Side-chain replacements in a nanobody directed at a bacterial DUF4242 domain-containing protein

The surface covered by the nanobody on its target, a bacterial DUF4242 domain-containing protein, was a patch of largely hydrophobic strand residues bordered by loops bearing charged side chains. All structures and outcomes described here were computed rather than measured, so they amount to predictions of binding based on a modelled interface.

Target sequence: MARIYQTRDMGMADIRAALVDHPGEADLCVRRVGSWGLADGDARWYICTNRQDAQVCVWFGSRGMAEVKICFVSDYTQAGWKTAHRLRGRFSR

Starting nanobody sequence: QLQLVESGGGLVQAGGSMRLSCAASRNIDVFSLGWHRQAPGKQRELVAKIGVSSTEYADSVKGRFTISRDNTKNTVYLQMNSLKVEDTAVYYCAAKDLIFGDDYWGQGTQVTVSS

Modelled complex:
Amino acid sequence: MARIYQTRDMGMADIRAALVDHPGEADLCVRRVGSWGLADGDARWYICTNRQDAQVCVWFGSRGMAEVKICFVSDYTQAGWKTAHRLRGRFSR
Amino acid sequence: QLQLVESGGGLVQAGGSMRLSCAASRNIDVFSLGWHRQAPGKQRELVAKIGVSSTEYADSVKGRFTISRDNTKNTVYLQMNSLKVEDTAVYYCAAKDLIFGDDYWGQGTQVTVSS
Repeated sequence: MARIYQTRDMGMADIRAALVDHPGEADLCVRRVGSWGLADGDARWYICTNRQDAQVCVWFGSRGMAEVKICFVSDYTQAGWKTAHRLRGRFSR
Repeated sequence: QLQLVESGGGLVQAGGSMRLSCAASRNIDVFSLGWHRQAPGKQRELVAKIGVSSTEYADSVKGRFTISRDNTKNTVYLQMNSLKVEDTAVYYCAAKDLIFGDDYWGQGTQVTVSS
């Protein structure tokens, strides 16, 4: 399940990400979900307010420091990996 | 919570320029921000939007208005040039938290363009 905590401390992050404005620029398009039970796979995220509830801590910053480019989408049909990527399975572990 | 406070509005003659500022109460790195306006008797309309790096403008303001952001100052700007009477409106700063998806609005600042 992709239970995600945003960290502002890069040293605490499991994954470093950059936000991009358009799905065509992204490695992974993500739909936010409002319930824990809907957080299935890498591309449907439940955003936790407490770190202990999350499986993965993500730092959001510059493209130069990032391992993955993320675009948030509201349409679940757009959610998913856009490229072959070494981080497949890492958000939902 | 994010608080947004607009400033820089006022009275200006047609053909003049004005710069609006929107101060955010915290870091805006992961926010999309924009300006909307509402003239008397009209619906609120998007004027300009700035994402992480991209910008979007209403057709009525293209070439005249420029949106920019300074993330180190937690501030978004709207530079308005070649102002017209029809630009008269209350201008609102808006932001979307790209992580949580929440929307935030400022209280607005009046812009009045006199002929």

Residues were numbered sequentially along each chain, not by an antibody convention. In the starting model, binder Arg26 in CDR1 lay near the like-charged target Arg8, and binder Val30 rested on target Leu19. In CDR2, Val52, Ser53 and Ser54 made backbone hydrogen bonds to target Asp21. In CDR3, Leu98, Ile99 and Phe100 together covered target Leu19, Ile47, Thr49, Phe60 and Phe72. Each mutant was compared with the parent sequence, meaning the best design up to that point.

With the replacement G51Y, the modelled interface deteriorated. Like the glycine, the tyrosine in CDR2 only grazed target Asp21, while packing against that aspartate shifted from binder Ser54 to Val52. The ring may have disturbed the loop without adding a useful contact of its own. The parent sequence was retained.

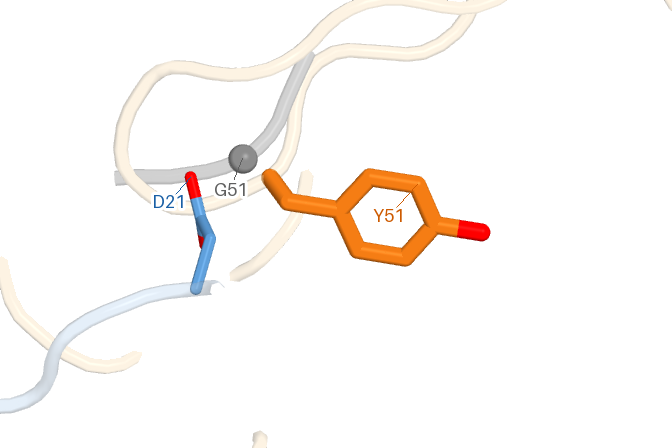
G51Y beside target Asp21, with the old side chain in gray, the new one in orange and the target in blue. The close-ups each come from a single predicted structure, whose polar contacts are dashed; some don't hold up in repeat predictions, and the text doesn't count them.

The mutant combining D29F, I99L and G101D improved the modelled interface. Binder Asp29 had lacked a stable partner, whereas Phe29 lay against target Phe60, Gly61 and Ser62. Leu99 kept the contacts with target Ile47, Phe60 and Phe72, exchanged Leu19 for Gln6 and added a backbone hydrogen bond to Arg32. Asp101 formed a salt bridge with that same arginine, which the glycine had scarcely reached. Binder Arg26 and Val52 also gained packing. Both added burial and charge pairing plausibly helped, although their shares could not be separated. This mutant became the parent sequence.

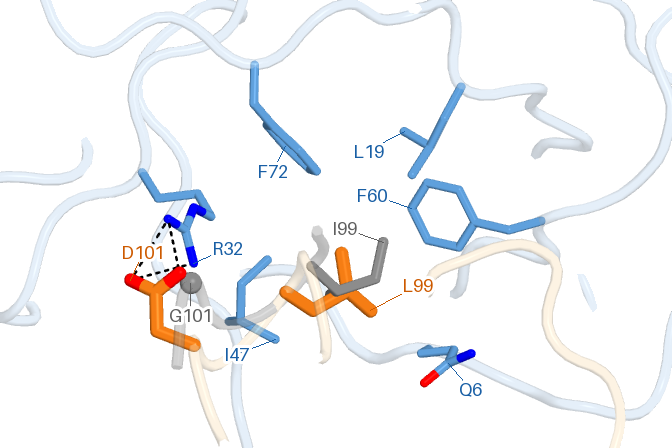
I99L and G101D with target Gln6, Leu19, Arg32, Ile47, Phe60 and Phe72.

When R26W, S54Y and D101W were introduced together, the modelled interface deteriorated sharply. The nanobody could not be placed reliably, so no new contacts could be assigned. In the parent sequence, binder Ser54 had hydrogen-bonded to target Asp21 and binder Asp101 had paired with target Arg32. Large aromatic groups probably suited these polar sites poorly, but no single replacement could be blamed, and none was kept.

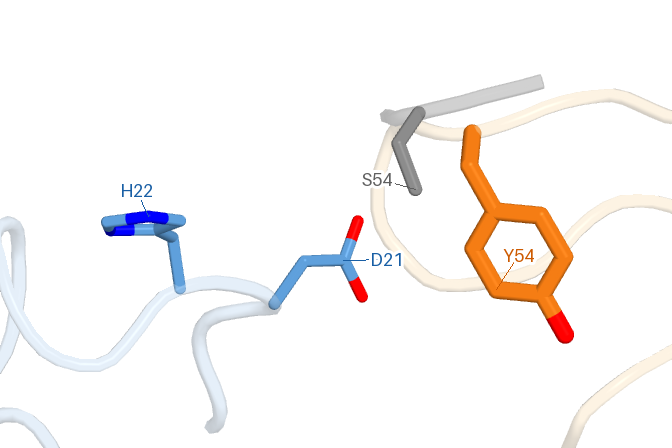
S54Y with target Asp21 and His22.

F100L left the modelled interface essentially unchanged. The phenylalanine in CDR3 had touched target Ile47 and Thr49, and the leucine retained Ile47 alone. An aromatic ring therefore seemed dispensable here when another sizeable hydrophobic group took its place. The parent sequence kept Phe100.

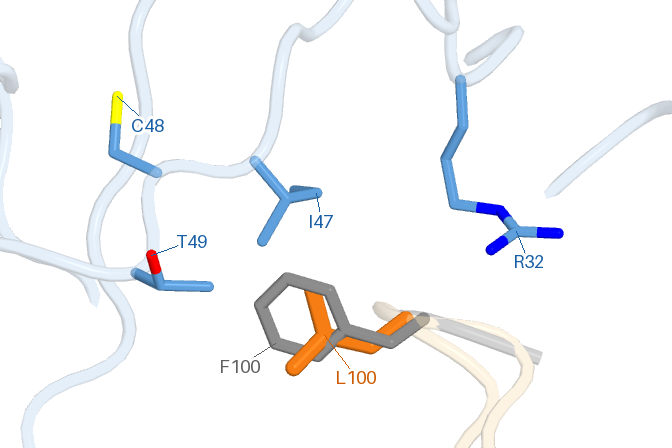
F100L with target Arg32, Ile47, Cys48 and Thr49.

R26Q, F29L and S54D together caused the modelled interface to deteriorate, and were not adopted. Gln26 traded a like-charge approach to target Arg8 for a hydrogen bond, but Leu29 only brushed the surface around target Phe60 that the phenylalanine had covered. Asp54 gained packing and a hydrogen bond with target His22 while bringing a negative charge close to target Asp21. Lost packing and new repulsion may have outweighed the added hydrogen bonds.

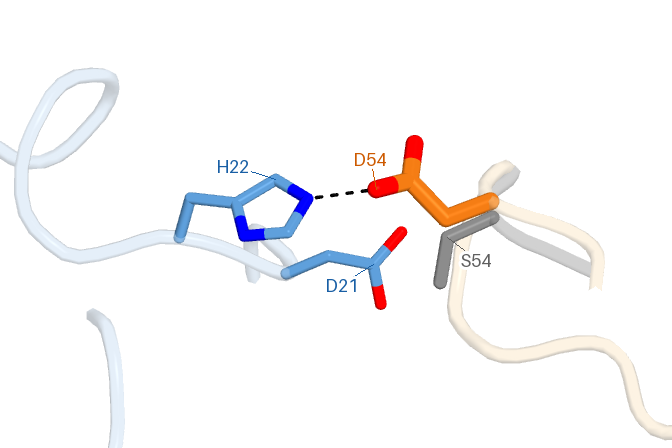
S54D with target Asp21 and His22.

In the mutant carrying R26E, V30I, S53T and L99W, the modelled interface deteriorated severely. No dependable binding arrangement emerged, and the parent sequence stood. Binder Leu99 had been lodged among target Gln6, Ile47, Phe60 and Phe72, where tryptophan may have been too large, but the accompanying CDR1 and CDR2 replacements left this a conjecture.

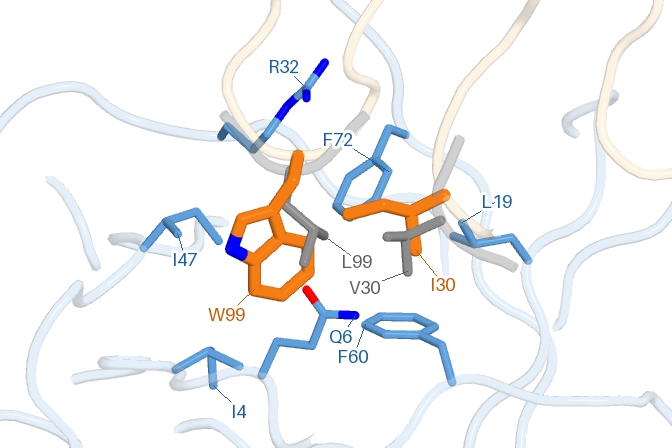
L99W and V30I with target residues including Gln6, Leu19, Ile47, Phe60 and Phe72.

The combination of G51R, L99F and F100W brought a large deterioration of the modelled interface. Locally the contacts looked reasonable: Arg51 formed a salt bridge with target Asp21, and Phe99 and Trp100 kept their predecessors' partners. However, binder Leu98 lost its packing against target Leu19, and binder Asp101 lost its salt bridge to target Arg32. The larger rings may have been accommodated at their CDR3 neighbors' expense. The mutant was discarded.

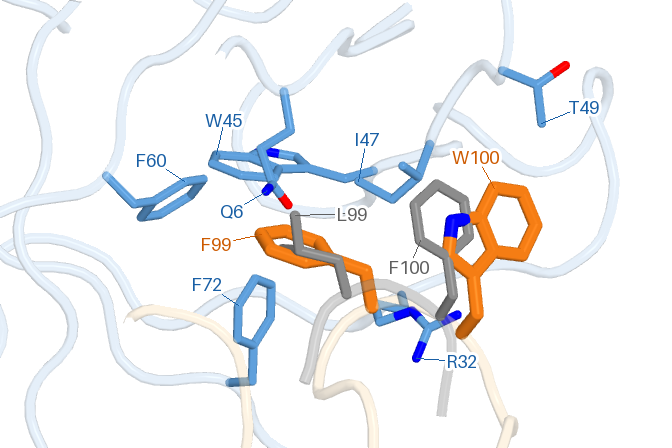
L99F and F100W with target residues including Arg32, Ile47, Thr49, Phe60 and Phe72.

After F29D, S54R, F100L and D101G, the modelled interface deteriorated markedly, and the parent sequence was kept. Asp29 gave up the packing against target Phe60, Gly61 and Ser62, and Gly101 could not pair with target Arg32. Arg54 kept the backbone hydrogen bond to target Asp21 but lost the one from the serine side chain. Since F100L alone had been neutral, these other losses were the likelier causes.

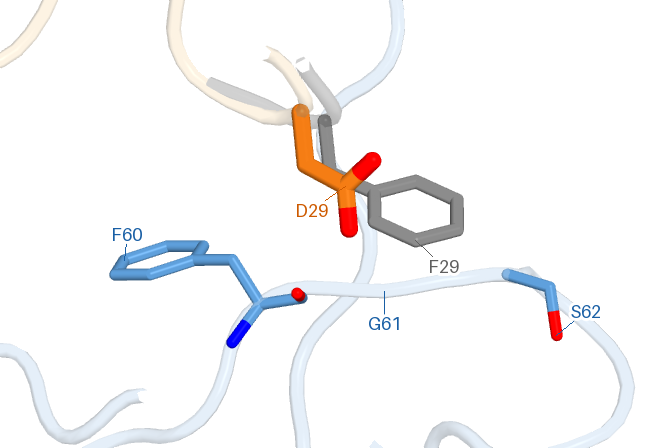
F29D with target Phe60, Gly61 and Ser62.

The single replacement L99R made the modelled interface deteriorate drastically. The leucine had sat against target Ile47, Phe60 and Phe72, whereas the arginine mutant had no trustworthy position on the target. Burying a charge among nonpolar side chains is costly, and the nearby target Arg32 may have added repulsion. Leu99 was retained.

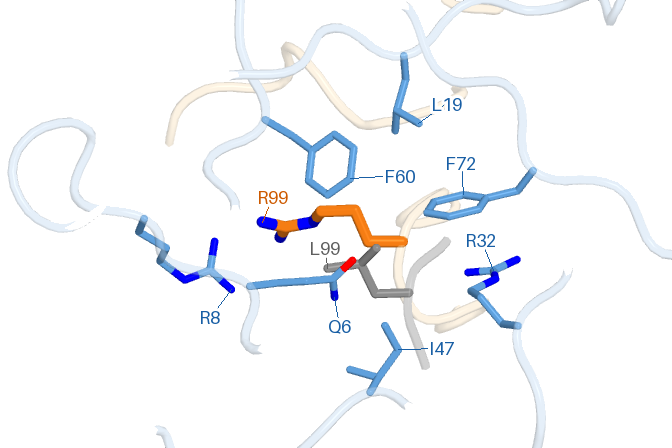
L99R with target Gln6, Arg8, Leu19, Arg32, Ile47, Phe60 and Phe72.

With F29H, V30A and L99I, the modelled interface deteriorated substantially. His29 still met target Gly61 and Ser62 but no longer Phe60, and Ala30 fell short of the packing that valine had made with target Leu19 and Phe60. Ile99 lost target Gln6, and binder Phe100 lost target Thr49. Thinner hydrophobic coverage, particularly of target Phe60, was a plausible explanation. None of the replacements was carried forward.

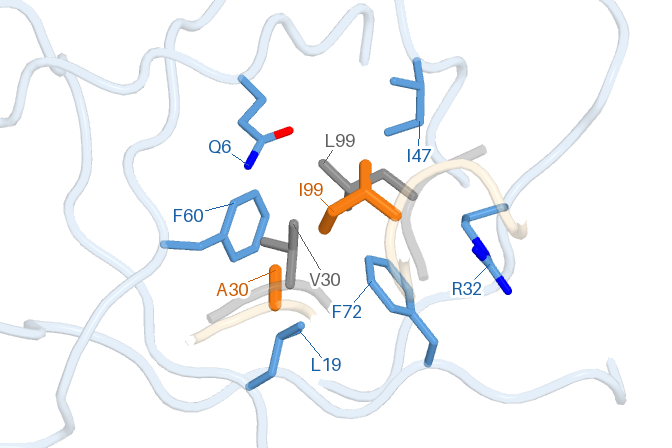
L99I and V30A with target Gln6, Leu19, Arg32, Ile47, Phe60 and Phe72.

D101P alone led to a steep deterioration of the modelled interface. The aspartate's salt bridge to target Arg32 disappeared, and proline made no lasting contact in its place. This supported a role for the charge pair, although proline also restricts the backbone and could have distorted CDR3. Asp101 stayed in the parent sequence.

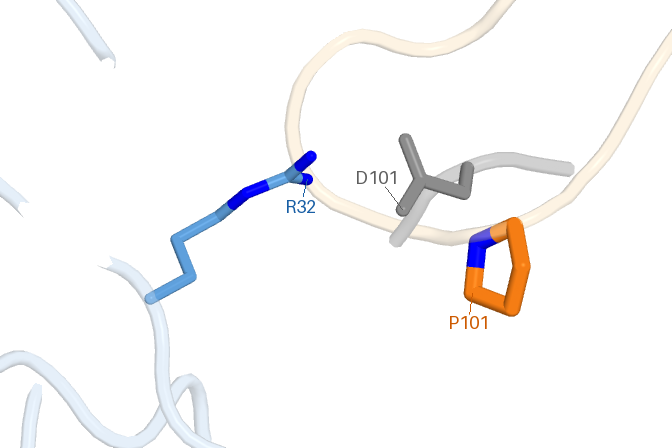
D101P with target Arg32.

On introduction of V52Q, the modelled interface improved. Glutamine at this CDR2 position packed against target Leu19, Val20 and Asp21 and made a backbone hydrogen bond to Asp21, just as valine had. The contacts thus did not explain the gain. Gln52 was carried into the parent sequence.

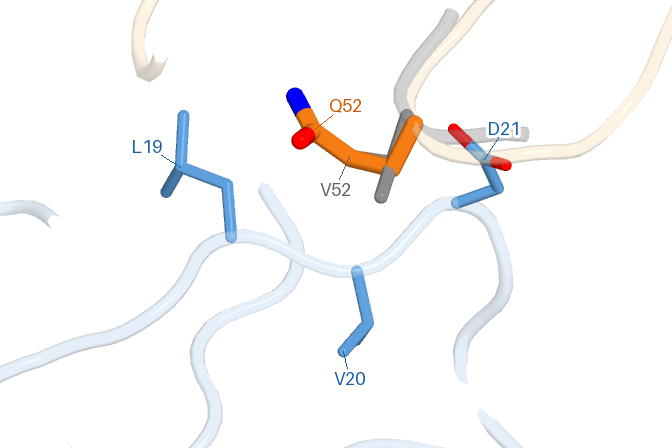
V52Q with target Leu19, Val20 and Asp21.

For the mutant bearing L98W, F100I and D101E, the modelled interface deteriorated greatly. Trp98 held on to target Phe72 and the backbone hydrogen bond to Arg32 but lost Leu19. Ile100 only skimmed target Ile47, against which both phenylalanine and leucine had packed, suggesting that side-chain shape mattered as well as hydrophobicity. Glu101 preserved the salt bridge to target Arg32, so lost packing was the more visible defect, though a cost from the longer acid was not excluded. The mutant was dropped.

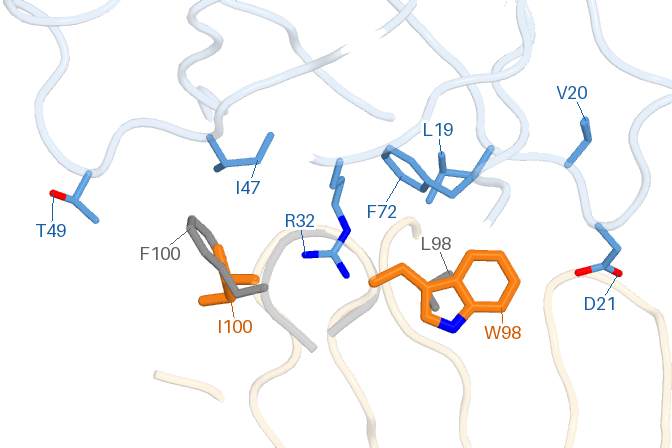
L98W and F100I with target residues including Leu19, Arg32, Ile47, Thr49 and Phe72.

R26Y, V30I, D97N and F100L jointly improved the modelled interface. Tyr26 lay against target Arg8 without the former like-charge pairing, and aromatic rings are generally good partners for arginine. Ile30 kept target Phe60 and exchanged Leu19 for Gln6, while Leu100 here reached both Ile47 and Thr49 of the target. Binder residue 97 had no consistent target contact before or after. Relief of repulsion was a reasonable interpretation, but no mutant isolated it. All four replacements entered the parent sequence.

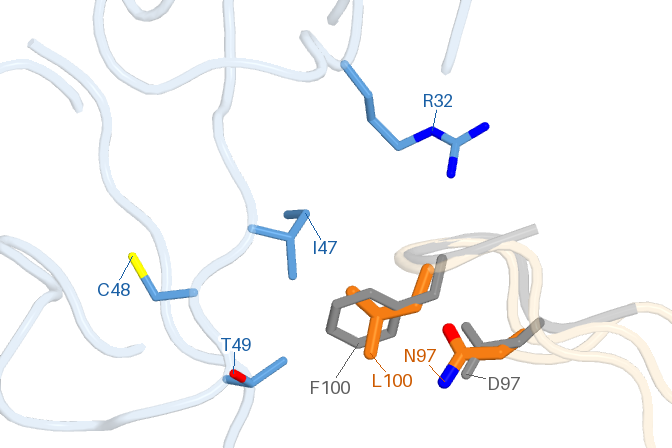
F100L and D97N with target Arg32, Ile47, Cys48 and Thr49.

When G51D, S54Y, L99V and D101E were combined, the modelled interface deteriorated heavily. Asp51 placed a negative charge near target Asp21, and Tyr54 kept only the backbone hydrogen bond to that residue. The shorter Val99 still touched target Ile47, Phe60 and Phe72 but lost Gln6 and the backbone hydrogen bond to Arg32, although Glu101 maintained the salt bridge. Elsewhere, binder Ile30 gained target Leu19 and binder Leu98 lost target Phe72. Both CDR2 and CDR3 appeared to fit less well, and the parent sequence was retained.

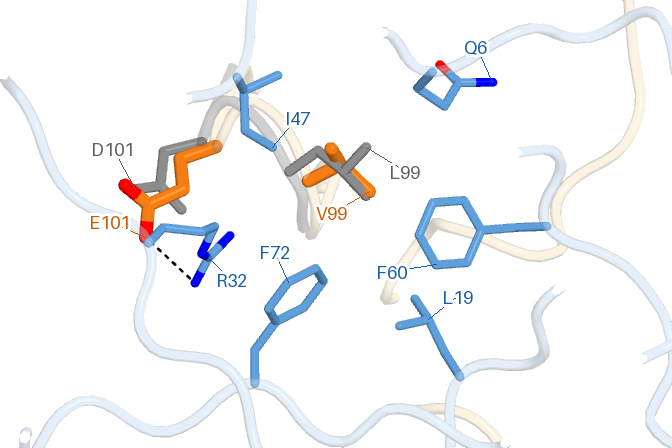
L99V and D101E with target Gln6, Leu19, Arg32, Ile47, Phe60 and Phe72.

Y26E, I30N and L98D produced a pronounced deterioration of the modelled interface and were not kept. Glu26 formed a salt bridge with target Arg8, Asn30 hydrogen-bonded to target Gln6 and Arg8, and binder Asn27 also bonded to that arginine. Asp98, however, lost target Leu19 and set a carboxylate against target Phe72. The new polar contacts probably could not repay the loss of hydrophobic side chains and the cost of stripping water from polar ones.

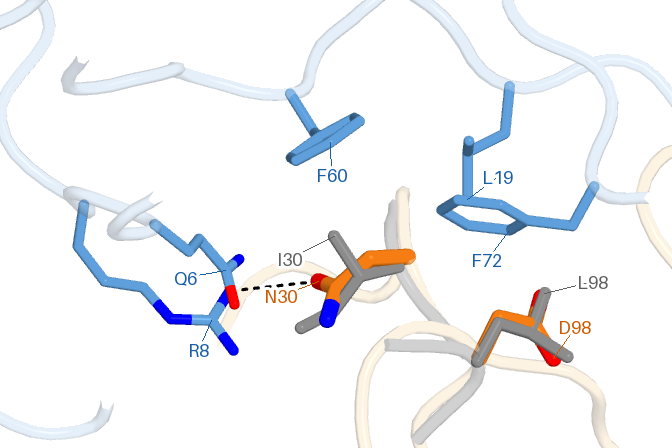
I30N and L98D with target Gln6, Arg8, Leu19, Phe60 and Phe72.

With I30F, G51A, S54N and L98I, the modelled interface deteriorated strongly, and the parent sequence remained. The complex was too uncertain for contacts to be read. Binder Ile30 and Leu98 had packed against target Phe60 and Phe72, respectively, and binder Ser54 had bonded to target Asp21. Altered size or branching could have upset any of these, but the cause was unresolved.

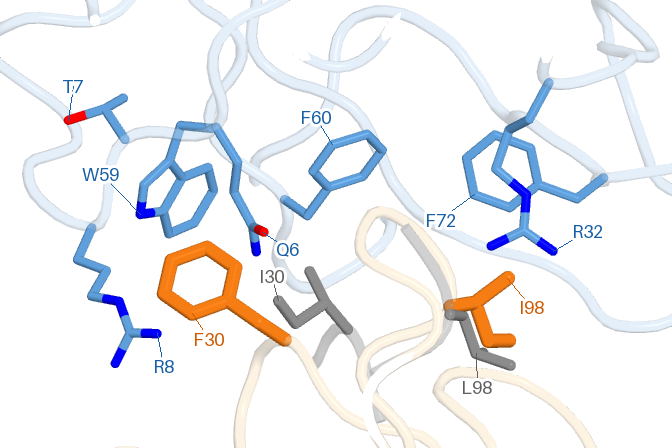
I30F and L98I with target residues including Gln6, Arg8, Arg32, Phe60 and Phe72.

The best design overall carried R26Y, D29F, V30I, V52Q, D97N, I99L, F100L and G101D. Its modelled interface was greatly improved over that of the starting nanobody and was predicted with confidence.

Final nanobody sequence: QLQLVESGGGLVQAGGSMRLSCAASYNIFIFSLGWHRQAPGKQRELVAKIGQSSTEYADSVKGRFTISRDNTKNTVYLQMNSLKVEDTAVYYCAAKNLLLDDDYWGQGTQVTVSS

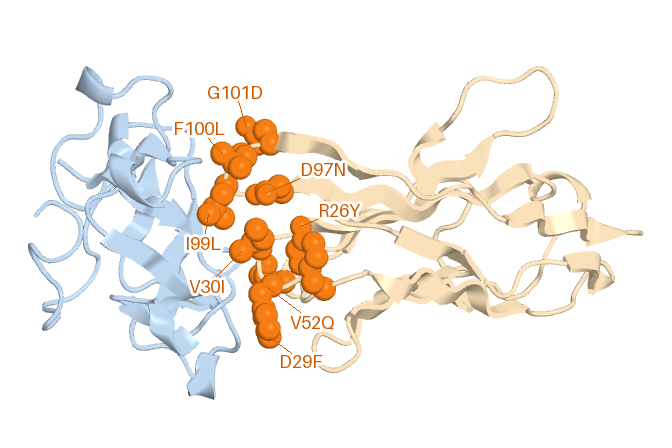
The final complex, with the target in pale blue, the binder in pale orange and side chains differing from the start as orange spheres.

Taken together, the predictions favored a binder that covered the target's hydrophobic strands with well-fitted nonpolar side chains and complemented the charges around them. In CDR3, this meant Leu98 against target Leu19 and Phe72, Leu99 among target Gln6, Ile47, Phe60 and Phe72, leucine or phenylalanine at position 100, and Asp101 paired with target Arg32. In CDR1, they favored Phe29 and an aliphatic residue such as Ile30 over target Phe60, with the uncharged Tyr26 beside target Arg8. In CDR2, they favored Gly51, Gln52 and the small hydrogen-bonding Ser53 and Ser54 around target Asp21.

Single replacements argued against tyrosine at binder position 51, arginine at 99 and proline at 101. With less certainty, because the replacements came in groups, the predictions also disfavored large rings at 98 or 99, smaller or polar residues at 29 and 30, a charge at 98, and acidic or bulky residues facing target Asp21. Extra hydrogen bonds and salt bridges did not rescue mutants that had also given up hydrophobic packing.